The target is the C-terminal region of a transcriptional regulatory protein from Enterobacterales.

Target sequence: MKYIINLIITFDPDSRLLMLRDNDQLTIGLSKPGNRLLIELVKNNRNELTRETLIKHVWEDYGFSPSSATLSNHISELRKAFEALGVSKDILLTVPRVGFKMDAEIHPETKPPKEDGSVEMVAPRGYHE

Starting nanobody sequence: EVQLVESGGGLVQPGGSLTLSCAASGFTNSLATMAWYRQAPGKKRELVAGIGPSGITHYADSVKGRFTISRDNAKNSVYLQMNSLRAEDTAVYYCAAVARSRGRRGGYNRYWGQGTLVTVSS

Backbone model:
């Protein structure tokens, strides 16, 4: 399943790609742990995730013992990737003394964008004319 | 409260041009992703063009080379220059934003304008 992030970014977890929508020329490949990290953040969008939870789900559950800097380095690489694709780094926040939080508008590629506020019905083109 | 107000729609002949404008308020434009969508009768709403905070742009294949999205952060506005218009460009055009509201705690949310009708017809 692909995700649309902040209107113009596609995240494809199966291919480990982060890209500008429908533009192969502006595409960033993710490492396996970077991809797993982004999956965790996307699935828990707007919720704080502790460093311990992220380390467990991204590394320890796969048999790795990361260094203390490993999580922070992967977060930094994700921030660089989002900035290179033209969105603010503040979609991926540091939560002091806790961990990290993704904070973006995210929907599955197969689901229409959520419509909020009033949306006028599309009027038939001027059949009075 | 976040508001997006479109203007500039109207009736135009094939081959003509229009400029759509979207006046935005209630968020910091320099951090927002702005876009234009359109919805023709009986069709799903589709992305036409987008512009990120850095100025990187994206266009649907059907409009590349004919449409140009731009933004003016000082005026809190986004524009769609539409050239070489065709009958199949007839639709209601919607301004959209993904932004953080100034008066609300929380993250990025999607907002829609009310739409402006563009009719391309002889």
């Amino acid at each position: 399943m692909k995700y649309i992030i902040n209107l113009i970014i596609t995240f494809d977890p199966d291919s480990r790609l982060l890209m500008l929508r429908d533009n192969d020329q502006l595409t960033i490949g993710l490492s396996k742990p970077g991809n797993r990290l982004l999956i965790e953040l996307v699935k828990n969008n707007r919720n704080e995730l502790t460093r311990e939870t992220l380390i467990k789900h991204v590394w320890e559950d796969y048999g790795f013992s990361p260094s203390s800097a490993t999580l922070s380095n992967h977060i930094s690489e994700l921030r660089k990737a989002f900035e290179a694709l033209g969105v603010s780094k503040d979609i991926l926040l540091t939560v002091p003394r806790v961990g990290f939080k993704m904070d973006a508008e995210i929907h599955p590629e197969t689901k229409p964008p959520k419509e909020d506020g009033s949306v006028e019905m599309v009027a038939p083109r001027g059949y009075h004319e | 409260e976040v508001q997006l107000v479109e203007s500039g729609g109207g009736l135009v002949q094939p081959g003509g041009s229009l400029t759509l404008s979207c006046a935005a308020s209630g968020f910091t434009n320099s951090l927002a992703t702005m876009a234009w969508y359109r919805q023709a009768p009986g069709k799903k709403r589709e992305l036409v063009a987008g512009i990120g905070p850095s100025g990187i742009t994206h266009y649907a294949d059907s409009v590349k080379g004919r449409f140009t999205i731009s933004r003016d952060n000082a005026k809190n506005s986004v524009y769609l220059q539409m050239n070489s218009l065709r009958a199949e460009d007839t639709a209601v055009y919607y301004c959209a934003a993904v932004a953080r509201s100034r008066g609300r705690r929380g993250g990025y949310n999607r907002y829609w304008g009310q739409g402006t009708l563009v009719t391309v017809s002889s």

All structures and binding outcomes described here are computed predictions, not experimental measurements.

## Variant 1: V98I

The starting design is the first reference. V98I enlarges its CDR3 residue Val98, which rests against the target's Asn6, Leu7 and Glu105. The swap is predicted to be very harmful. No reliable complex emerges, suggesting that the site has no room for an extra carbon.

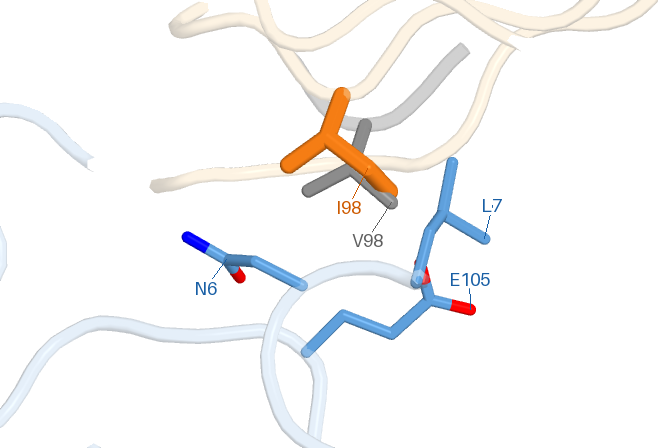
V98I, with the old side chain gray, the new one orange, and target Asn6, Leu7 and Glu105 blue. Dashes in these pictures mark polar contacts in a single prediction; the text counts only contacts that most of the models share.

## Variant 2: I56S/R110L

In CDR2, Ile56 lies against target Leu20 and Leu26. In CDR3, Arg110 touches target Leu7, forms a salt bridge with Glu105 and hydrogen-bonds to His107. Together the swaps are predicted to be very harmful. The binder cannot be placed with confidence, and neither swap can be blamed alone.

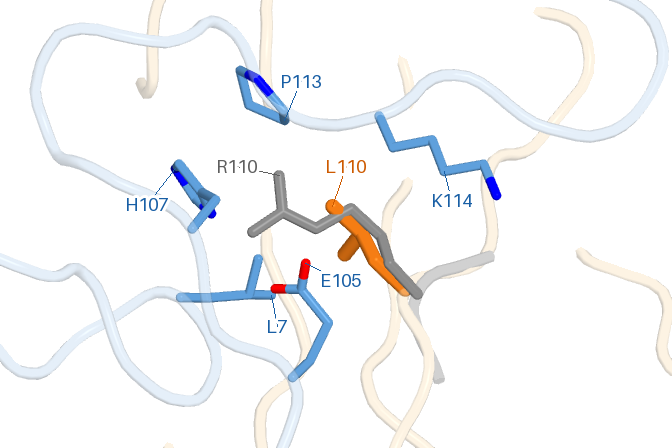
R110L overlaid on the reference pose, near target Leu7, Glu105 and His107.

## Variant 3: H58F

His58 of CDR2 leans on target Arg21 and hydrogen-bonds to its backbone. Phenylalanine here is predicted to be helpful, and this variant becomes the reference. In a shifted pose, the ring loses the hydrogen bond but reaches target Leu7 and Ile8 as well as Arg21. Covering these hydrophobic side chains probably outweighs the lost bond.

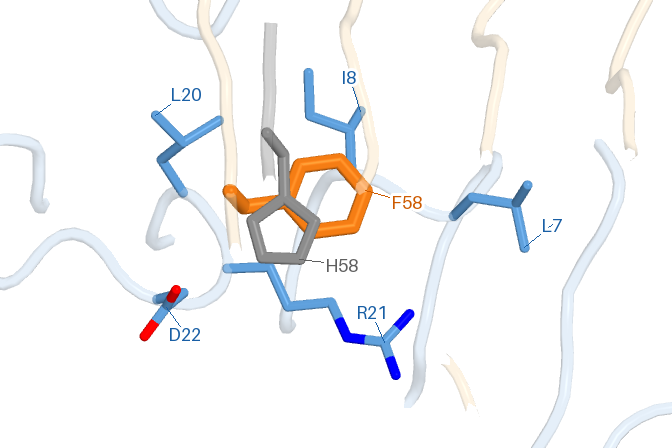
H58F beside target Leu7, Ile8 and Arg21.

## Variant 4: F58Y/R110T

These swaps add a hydroxyl to Phe58, which covers target Leu7, Ile8 and Arg21, and shorten Arg110, which now also touches target Pro113. The combination is predicted to be harmful. The pose moves, with Tyr58 hydrogen-bonding to target Asp22 and Thr110 to target Glu105. Both leave target Leu7, so the polar bonds may be poor compensation for lost packing.

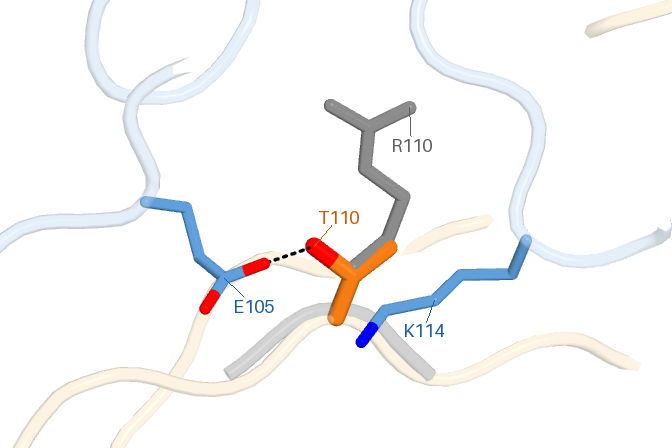
R110T near target Glu105 and Lys114, with the reference overlaid on the new pose.

## Variant 5: A35I/G52Q

Ala35 in CDR1 only grazes target Leu7, as Gly52 in CDR2 does target Ile8 and Gly86. Enlarging both is predicted to be very harmful. No dependable pose results, perhaps because one or both must stay small to let the target approach.

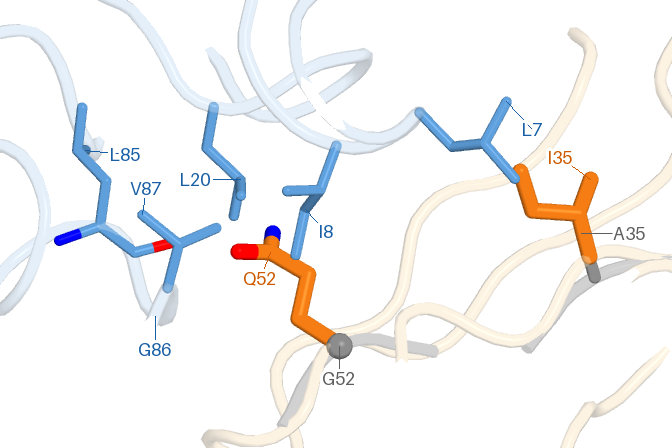
A35I/G52Q overlaid on the reference pose, near target Leu7, Ile8 and Gly86.

## Variant 6: T33I/I56S

Thr33 in CDR1 touches target Leu7 and hydrogen-bonds to the Asn6 backbone, while the binder's Ile56 meets target Leu20. This pair of swaps is predicted to be very harmful. The complex is too uncertain to interpret, though losing either the threonine hydroxyl or the bulk at position 56 could contribute.

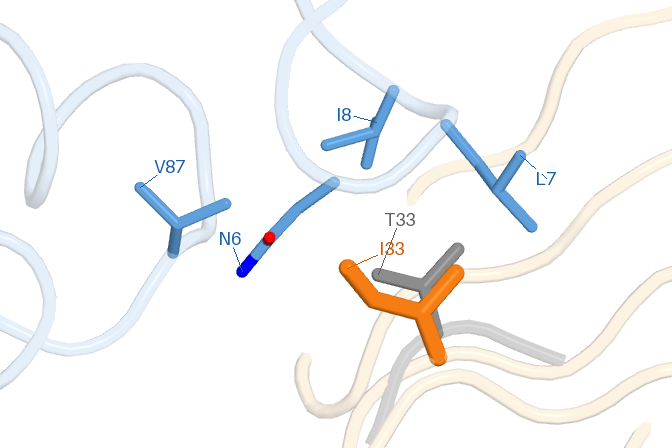
T33I overlaid on the reference pose, near target Asn6, Leu7 and Ile8.

## Variant 7: S54A/R110Q

Ser54 in CDR2 brushes target Gly86, and the binder's Arg110 contacts target Leu7, Glu105, His107 and Pro113. Replacing both is predicted to be harmful. Ala54 sits much as serine does, whereas Gln110 keeps only target Glu105 and Pro113, without a salt bridge. Position 110 therefore seems the likelier cause.

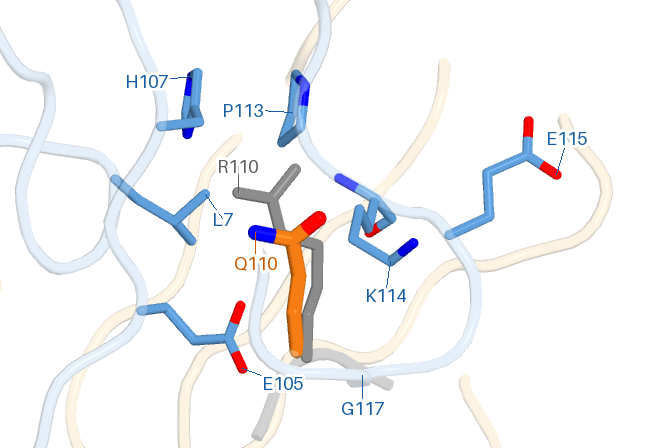
R110Q among target Leu7, Glu105, His107 and Pro113.

## Variant 8: Y108N/R110L

Tyr108 in CDR3 lies against target Asn6, Asp90 and Ala104, and hydrogen-bonds to Asp90 and Arg46. It is swapped along with Arg110, the salt-bridge partner of target Glu105. The result is predicted to be helpful, and both swaps enter the reference.

As the pose adjusts, Asn108 bonds to target Asp90 and makes backbone hydrogen bonds with Arg46 and Asp103. Leu110 fits against target Leu7, Glu105 and Pro113, suggesting that nonpolar packing can replace the salt bridge.

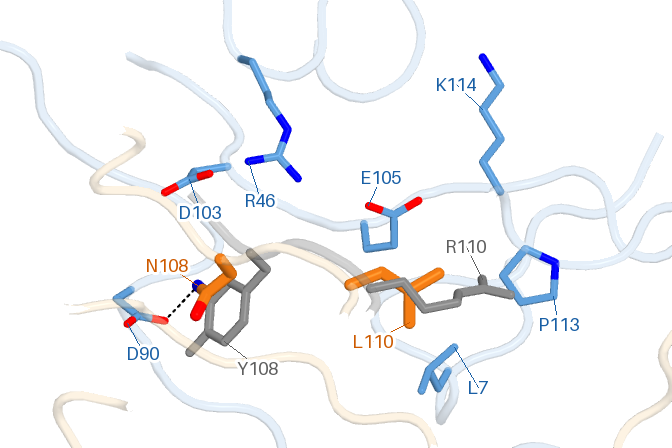
Y108N/R110L with target Leu7, Arg46, Asp90, Asp103, Glu105 and Pro113.

## Variant 9: I56S/L110R

The binder's Ile56 rests on target Leu20, and its Leu110 on target Leu7, Glu105 and Pro113. Making both polar is predicted to be very harmful. Ser56 still reaches target Leu20, and Arg110 regains its salt bridge but leaves target Pro113. Framework residues Arg45 and Trp112 lose their bonds to target Glu115 and Lys114. Reduced hydrophobic contact is a plausible cause.

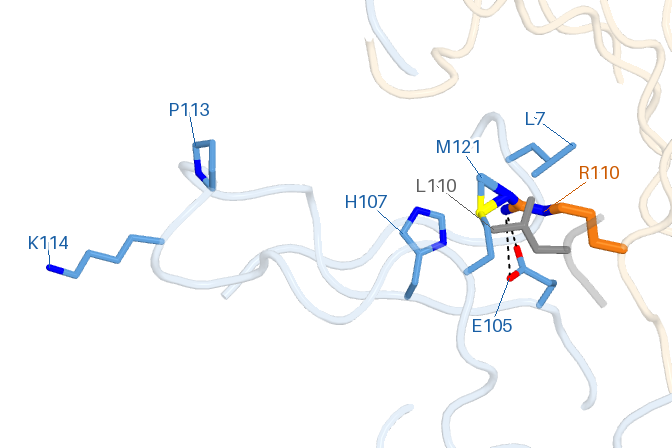
L110R near target Leu7, Glu105 and Pro113.

## Variant 10: L110R

Here the only residue swapped is Leu110, which lies across target Leu7, Glu105 and Pro113. On its own, arginine is predicted to be harmful. It pairs with target Glu105 but gives up Leu7, implying that packing matters more than charge. Variant 9 differs only by I56S and fares worse, which points to a separate cost for Ser56.

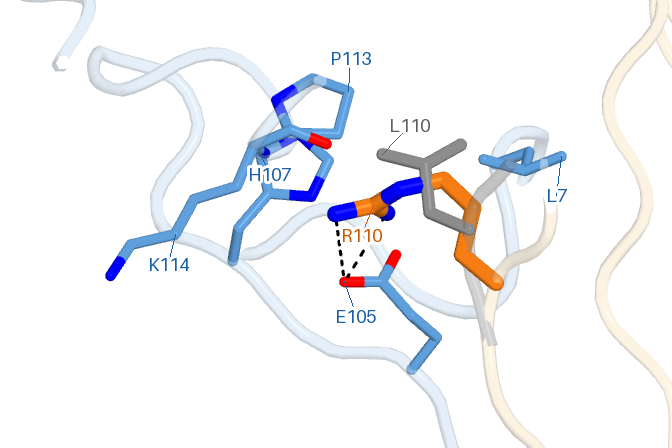
L110R beside target Leu7, Glu105, His107 and Pro113.

## Variant 11: R100L/Y111L

In CDR3, Arg100 forms salt bridges with target Asp90 and Asp103, while the binder's Tyr111 has no persistent target contact. Leucine at both positions is predicted to be very harmful. No convincing pose remains. Lost charge pairing or an altered loop shape could be responsible, but the swaps cannot be separated.

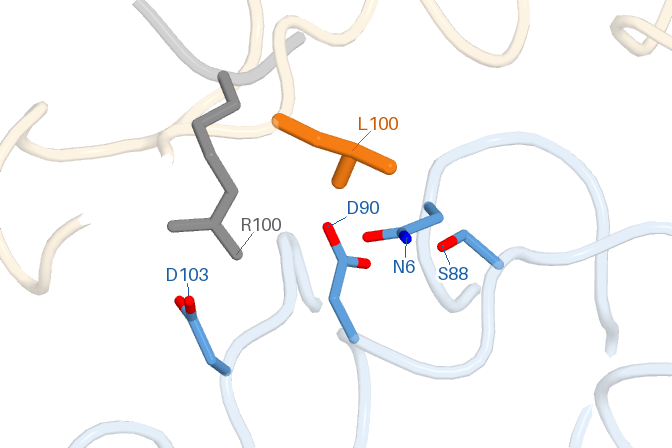
R100L overlaid on the reference pose, near target Asp90 and Asp103.

## Variant 12: L110F

An aromatic ring replaces Leu110, the neighbour of target Leu7, Glu105 and Pro113. This is predicted to be harmful. Phe110 touches the same residues, but the binder shifts and its Arg45 loses the salt bridge to target Glu115. The ring may be too bulky for the original fit.

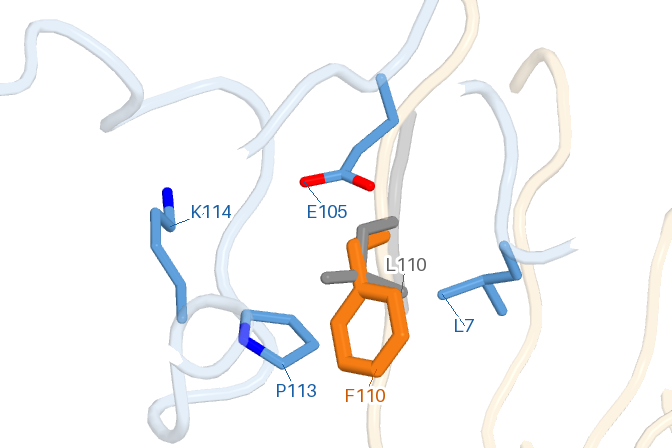
L110F against target Leu7, Glu105 and Pro113.

## Variant 13: I56S/A99P

Ile56 contacts target Leu20, whereas Ala99 in CDR3 has no consistent partner on the target. The double swap is predicted to be very harmful, leaving no trustworthy complex. This agrees with the earlier cost of Ser56, although proline may also distort CDR3.

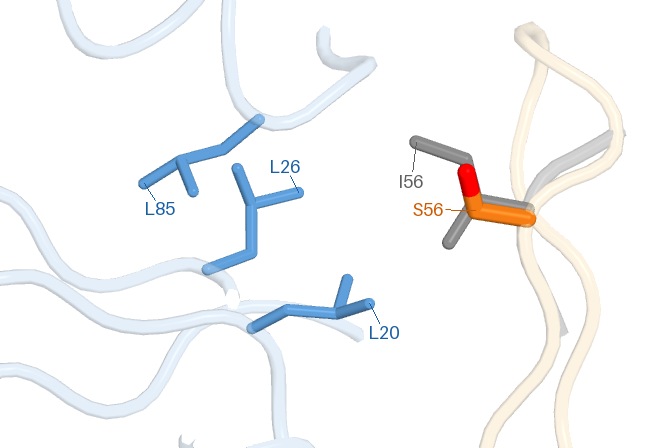
I56S overlaid on the reference pose, near target Leu20, Leu26 and Leu85.

## Variant 14: F58Y/G107K

Phe58 covers target Leu7, Ile8 and Arg21, and Gly107 in CDR3 skims target Arg46 and Asp103. These swaps are predicted to be harmless but bring no clear gain, so the reference stands. Tyr58 settles on target Leu20 and Arg21, and Lys107 on target Arg46. New packing, including binder Pro53 on target Val87, may offset what the ring loses.

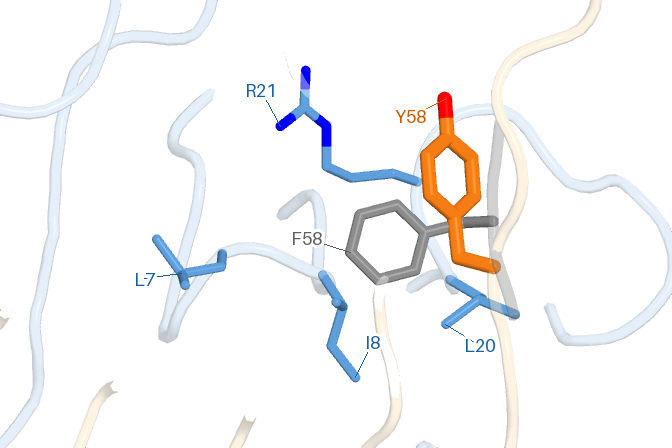
F58Y among target Leu7, Ile8, Leu20 and Arg21.

## Variant 15: F58M/R100E

Phe58, on target Leu7, Ile8 and Arg21, becomes a flexible methionine, while Arg100, paired with target Asp90 and Asp103, reverses its charge. The pair is predicted to be helpful and is carried into the reference.

Met58 spans target Ile8, Leu20, Arg21 and Asp22, and the binder's Pro53 and Ile56 gain contact with target Val87 and Gly86, respectively. Glu100 finds no lasting partner, and Asn108 loses its bond to target Asp90. Better seating of CDR2 may explain the gain, though neither swap is tested alone.

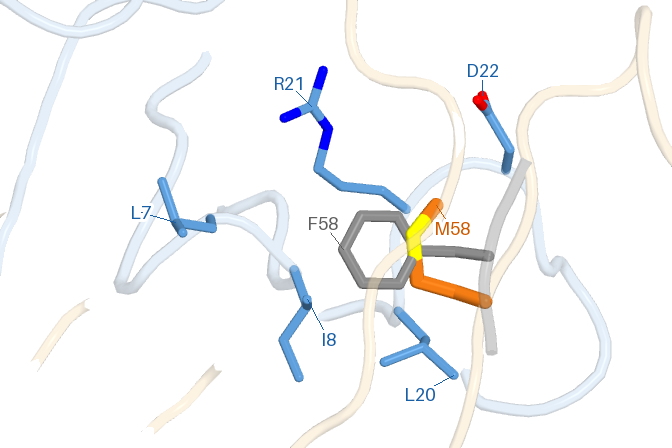
F58M with target Ile8, Leu20, Arg21 and Asp22.

## Variant 16: T33Y/T57R

Thr33 now sits against target Ile8, and Thr57 in CDR2 lightly touches target Leu20 and Asn23. The larger residues are predicted to be very harmful. The binder has no reliable placement, possibly because tyrosine crowds the surface around target Ile8, though Arg57 may contribute.

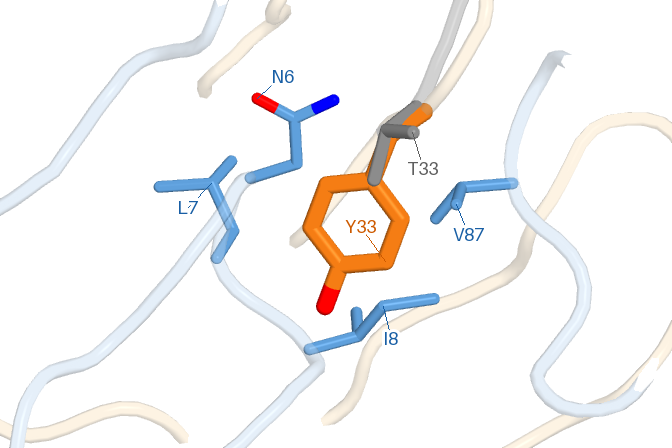
T33Y overlaid on the reference pose, near target Asn6, Leu7, Ile8 and Val87.

## What the predictions favor

Variant 15 is the best design overall and is predicted to be far better than the start. It carries H58M/R100E/Y108N/R110L, and its interface is modelled with moderate confidence.

Final sequence: EVQLVESGGGLVQPGGSLTLSCAASGFTNSLATMAWYRQAPGKKRELVAGIGPSGITMYADSVKGRFTISRDNAKNSVYLQMNSLRAEDTAVYYCAAVAESRGRRGGNNLYWGQGTLVTVSS

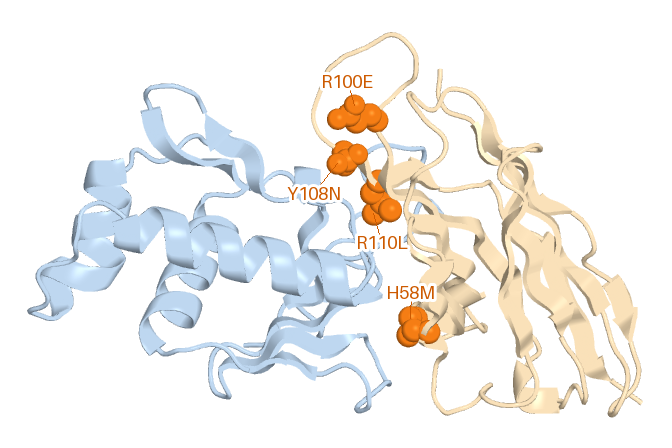
The final complex, with the target pale blue, the binder pale orange and side chains that differ from the start as orange spheres.

The predictions favor hydrophobic side chains of moderate size around the target's Leu7, Ile8 and Leu20. On the binder, this means valine rather than isoleucine at 98, isoleucine rather than serine at 56, methionine or phenylalanine rather than histidine at 58, and leucine rather than arginine or phenylalanine at 110.

Polar contacts complete the modelled interface, with Asn108 making backbone hydrogen bonds with target Arg46 and Asp103, and framework Arg45 pairing with target Glu115. Salt bridges from binder positions 100 and 110 appear dispensable. The predictions also caution against added bulk at binder positions 33, 35, 52 and 57, proline at 99, and leucines at 100 and 111, although that evidence comes only from paired swaps.